# Designing an antibody against an L7ae-like protein

The target is the 50S ribosomal protein L7ae-like protein from Clostridiaceae. The site spans a stretch of strand and the helices and loops around it, and the binder is an antibody Fv, made of VH and VL.

Target sequence: MLDNKSNKIVGVKQSVKLLKSLQNYANLKIYVANDAEIGVIKPLVELAKCKQLEVNYVATMKELGQLCEIDVGAAAALILE

Starting design: VH: QVQLVQSGAEVKKPGSSVKVSCKASGGTSKNLIISWVRQAPGQGLEWMGWININLDLTNYAQKFQGRVIITADESSNTAYMELNSLKSEDTAVYYCAKISFLSDPSGSTPSVPALDIWGQGTMVTVSS VL: DIVLTQTPLSLPVSLGDQASISCRSSQSLLSSFGYTRLHWYLQKPGQSPKLLIYKVSNRASGVPDRFSGSGSGTDFTLKISRVEAEDLGVYFCSQGDSPMRYTFGAGTKLELK

All structures and outcomes here come from computation, not from experiments. Residues are numbered sequentially along each chain.

At the start, VH I33, W50, L57 and F101 and VL M100 gather around target Y57, to which VH N52 hydrogen-bonds. VH L55 and L57 rest on a neighbouring target helix.

1. The first round makes the substitutions VH L57→V and VL S98→Y. The leucine lies against target V45, K49, V55 and Y57, and the serine hydrogen-bonds to target N56. The variant ranks lower, so the start remains the running best. The tyrosine reaches target Y31, N56, Y57 and V58, but the valine only grazes target V45. The shorter branched side chain may give up more packing than the ring adds.

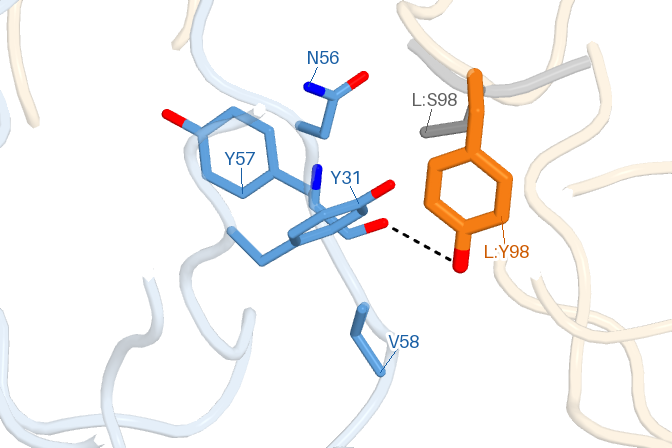
VL S98→Y with target Y31, N56, Y57 and V58, showing the old side chain in gray, the new in orange and the target's residues in blue. These views use one predicted model apiece and draw its polar contacts as dashes; the description keeps to bonds found in a majority of the models.

2. Next come VL F33→G and VL R101→M. The phenylalanine rests on target L67, and the arginine forms a salt bridge with target E54. Computed binding goes down sharply, and the pair is dropped. No reliable pose emerges, though removing a ring and a charge pair together is a plausible cause.

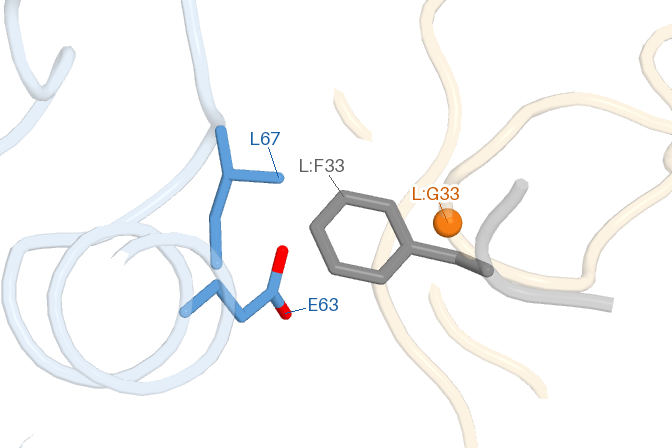
VL F33→G, overlaid on the earlier design's pose, with target E63 and L67.

3. VH K30→E changes a lysine salt-bridged to target E37, while VL M100→W changes a methionine touching target Y57. This design comes out far behind the start in the prediction. Its placement is uncertain, so the reasons are guesses: glutamate could repel target E37, or tryptophan could crowd target Y57.

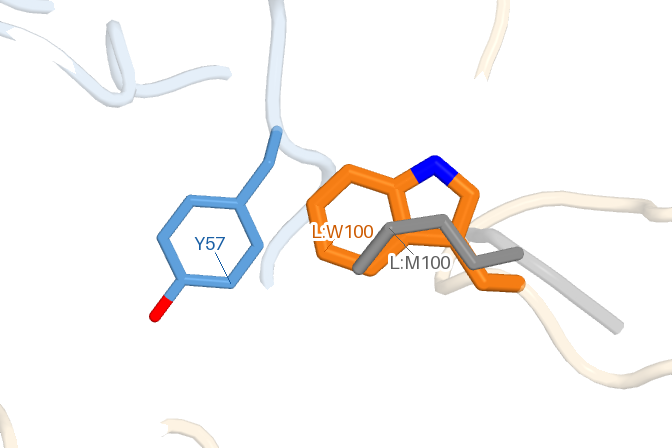
VL M100→W beside target Y57.

4. This round pairs VH P105→S with VL P99→L. The VH proline has no lasting target contact, and the VL proline sits against target E54 and N56. The variant ranks higher and becomes the running best. VH S105 likewise stays unengaged, and the leucine keeps the proline's partners. Nearby, VL S98 gains packing on target N56 and a backbone-to-backbone hydrogen bond with target Y57, while VH N59 bonds to target E54. Losing a rigid proline may let the VL loop settle against the strand, but either substitution could be responsible.

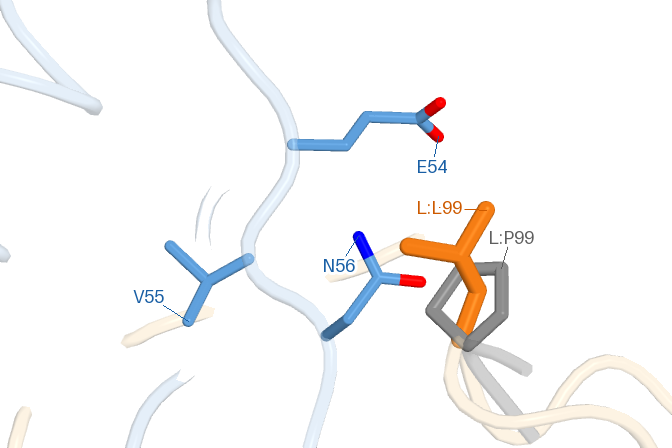
VL P99→L with target E54, V55 and N56.

5. On that new background come VH I33→V and VH L55→E. The isoleucine touches target Y57; the leucine covers target I38 and V45, and its backbone bonds to target K49. The result is a much poorer predicted binder and is set aside. It has no dependable pose, but a charge is probably unwelcome on this hydrophobic patch, and valine may leave a gap beside target Y57.

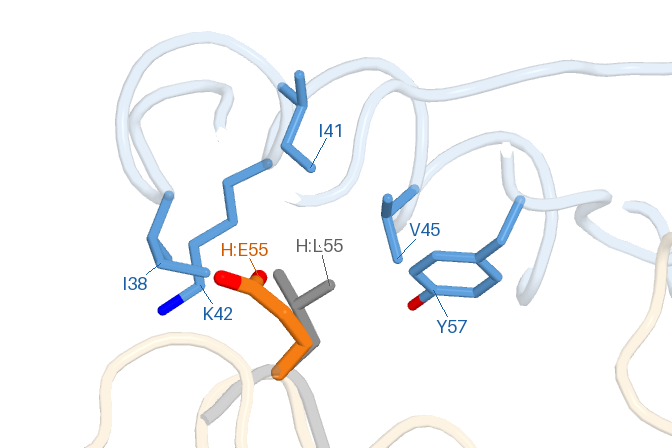
VH L55→E, overlaid on the earlier design's pose, with target I38, I41, K42, V45 and Y57.

6. VH F101→L replaces a ring lying against target N34, Y57 and A59, and VL M100→V replaces another neighbour of target Y57. The pair ranks far lower than the running best. The antibody shifts, with the leucine now on target D35 and the valine on target A59. New bonds form, including a salt bridge from VL R37 to target E63, but earlier contacts with target E54 and L67 go. The smaller side chains probably hold target Y57 less well.

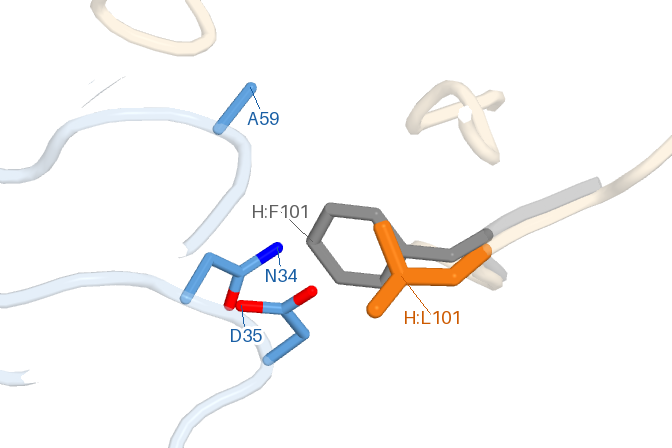
VH F101→L with target N34, D35 and A59, the old binder overlaid on the new pose.

7. VH L55→I alters the leucine on target I38 and V45, and VH F101→N alters the ring on target N34, Y57 and A59. Computed binding goes down steeply, and neither is kept. The isoleucine retains the helix contacts and adds target K42. The asparagine hydrogen-bonds to target N34 but gives up the ring's packing, and the pose moves. That makes the missing ring the likelier cause.

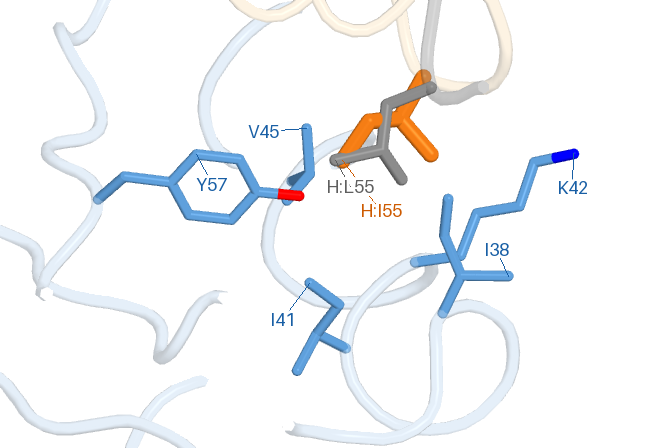
VH L55→I with target I38, I41, K42, V45 and Y57.

8. VH L55→S and VL F33→N put polar groups where the leucine meets target I38 and V45 and the phenylalanine meets target L67. In the prediction, the variant falls far behind the running best. The serine keeps the backbone bond to target K49 but loses the packing, VH D56 lets go of that lysine, and the asparagine only brushes target L67. Uncovering the helix's hydrophobic face probably accounts for much of the loss.

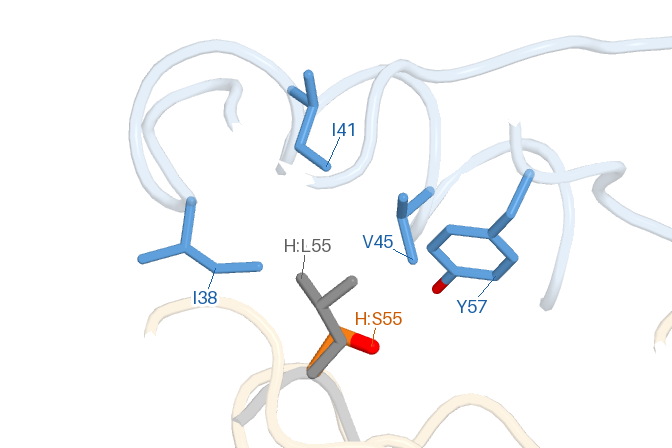
VH L55→S with target I38, I41, V45 and Y57.

9. The substitutions are VH F101→A, at the ring on target N34, Y57 and A59, and VL F33→W, at the ring on target L67. The design ranks much lower and is discarded. The alanine finds no stable partner, the antibody repositions, and the tryptophan lies against target K62 and bonds to its backbone. A shift again accompanies the loss of VH F101, suggesting that this ring helps set the pose.

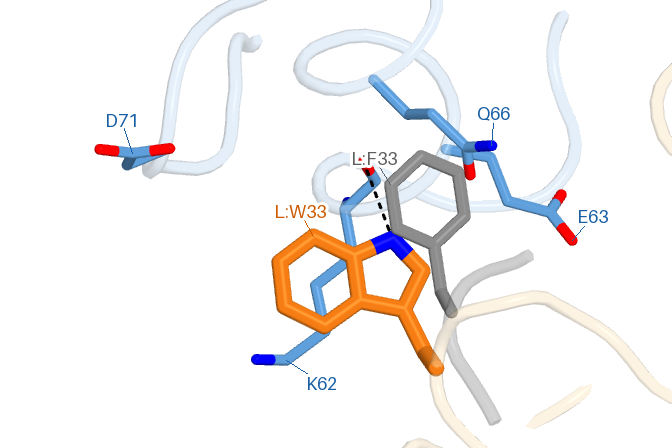
VL F33→W with target K62, E63, Q66 and D71, the old binder overlaid on the new pose.

10. VH D56→T comes with VL S98→R. The aspartate's backbone bonds to target K49, while the serine nestles against target N56, bonding to it and to the backbone of target Y57. This is a far poorer predicted binder, and the running best stands. With no trustworthy pose, one can only suspect that arginine is too large for the serine's place.

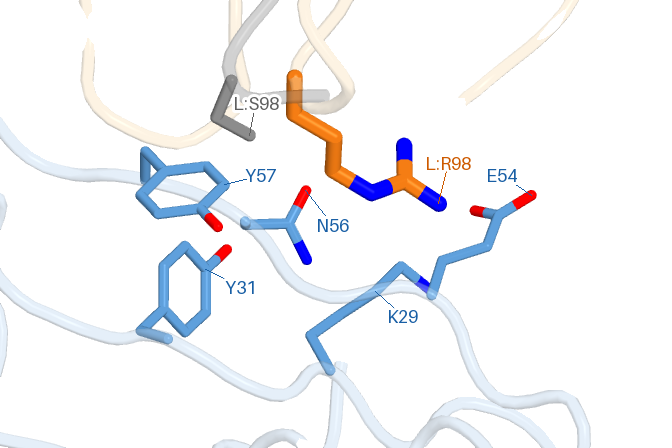
VL S98→R with target K29, Y31, E54, N56 and Y57.

11. VH V112→T changes a valine without a consistent target partner, and VL F33→K changes the ring on target L67. Computed binding goes up, and both carry forward. The threonine still has no steady partner, and the lysine hardly reaches target L67. The contacts do not explain the gain, though they suggest this ring is dispensable.

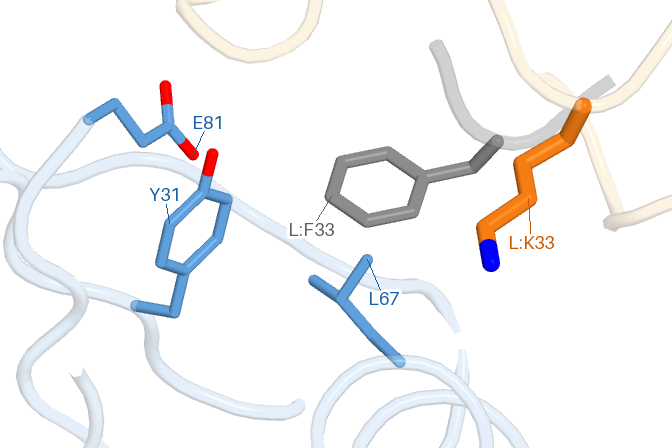
VL F33→K with target Y31, L67 and E81.

12. Now come VH I33→L and VH S111→Q. The isoleucine sits on target Y57, and the serine bonds to target E63 through side chain and backbone. The pair comes out far behind the new running best in the prediction. The complex cannot be placed with confidence; altered branching beside target Y57 or a longer side chain at target E63 might spoil the fit.

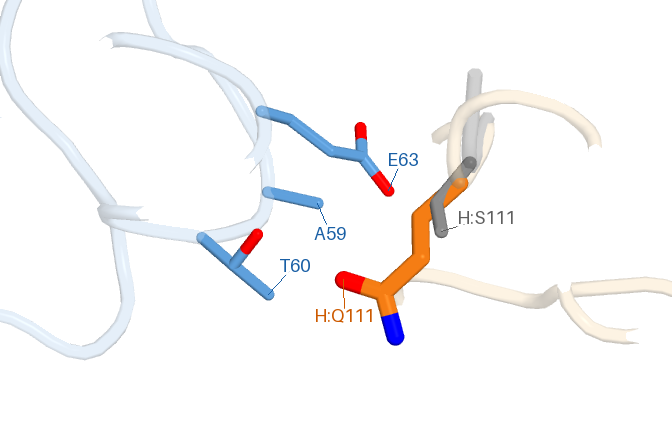
VH S111→Q, overlaid on the earlier design's pose, with target A59, T60 and E63.

13. VL K33→F restores the ring where lysine skims target L67, and VL L99→S replaces the leucine against target E54 and N56. The variant ranks higher and takes over as the running best. The phenylalanine contacts target Y31 as well as L67, and the serine's backbone bonds to target N56, although VH N54 and L55 lose packing on target I38 and I41, respectively. The ring's wider reach, the new bond or both may explain the gain.

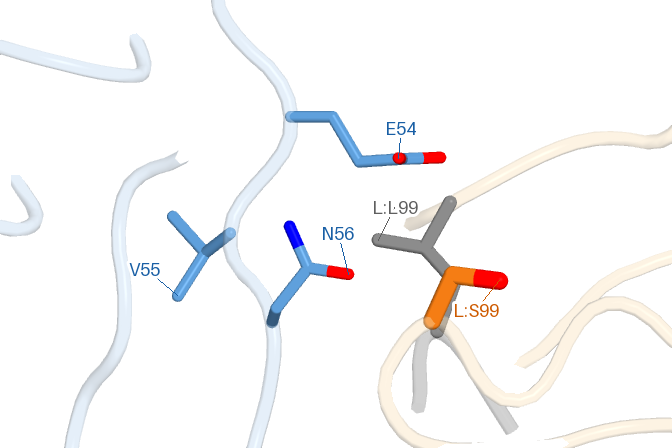
VL L99→S with target E54, V55 and N56.

14. VH N54→R replaces an asparagine just grazing target I38, and VL S98→T replaces the serine bonded to target N56 and Y57. Computed binding is about level, so neither is adopted. The arginine leans on target I38, and the threonine keeps the serine's bonds while adding packing on target Y31 and Y57. VH N31 loses its packing on target N34, which may offset the additions.

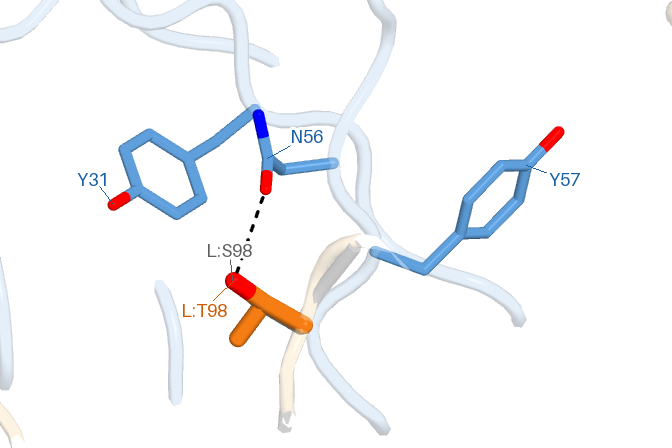
VL S98→T with target Y31, N56 and Y57.

15. VH D56→S changes the aspartate whose backbone bonds to target K49, and VL F33→H changes the ring on target Y31 and L67. The design ranks about the same, leaving the running best in place. The serine preserves the backbone bond, and the histidine keeps the ring's partners and hydrogen-bonds to target Y31. Each seems to do much the same job as its predecessor.

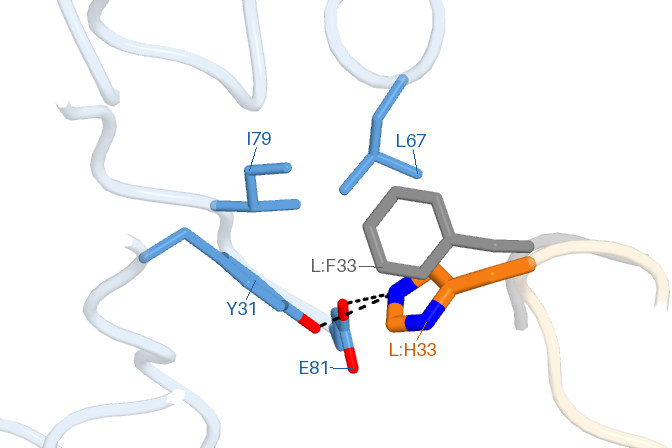
VL F33→H with target Y31, L67, I79 and E81.

The overall best is the design from round 13, which differs from the start by VH P105→S, VH V112→T and VL P99→S. It is a far better predicted binder than the start, and its interface is modelled with confidence.

Final design: VH: QVQLVQSGAEVKKPGSSVKVSCKASGGTSKNLIISWVRQAPGQGLEWMGWININLDLTNYAQKFQGRVIITADESSNTAYMELNSLKSEDTAVYYCAKISFLSDSSGSTPSTPALDIWGQGTMVTVSS VL: DIVLTQTPLSLPVSLGDQASISCRSSQSLLSSFGYTRLHWYLQKPGQSPKLLIYKVSNRASGVPDRFSGSGSGTDFTLKISRVEAEDLGVYFCSQGDSSMRYTFGAGTKLELK

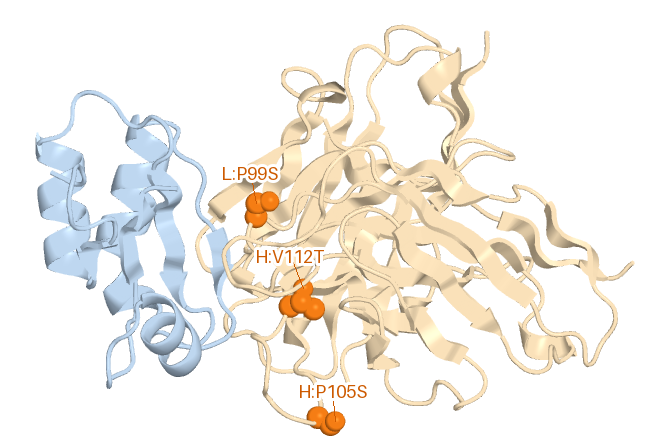
The whole final complex, with the target in pale blue, the binder in pale orange and side chains that differ from the start as orange spheres.

The predictions favor a close hydrophobic fit around target Y57, supplied by VH I33, W50, L57 and F101 and VL M100, with a hydrogen bond from VH N52. They also favor leucines at VH 55 and 57 over the helix carrying target I38, V45 and K49. Along the strand, they prefer serine or threonine at VL 98 for bonding to target N56 and the Y57 backbone, perhaps helped by the absence of proline at VL 99. The best design also pairs VL R101 and VH N59 with target E54, and VH S111 with target E63. VL 33 is more forgiving, with phenylalanine, histidine and lysine all appearing in well-ranked designs.

Because substitutions come in pairs, lessons about single positions remain inferences. With that caution, the predictions argue against removing the ring at VH 101, putting polar or charged side chains at VH 55, reshaping the cluster around target Y57, or placing a bulky residue at VL 98.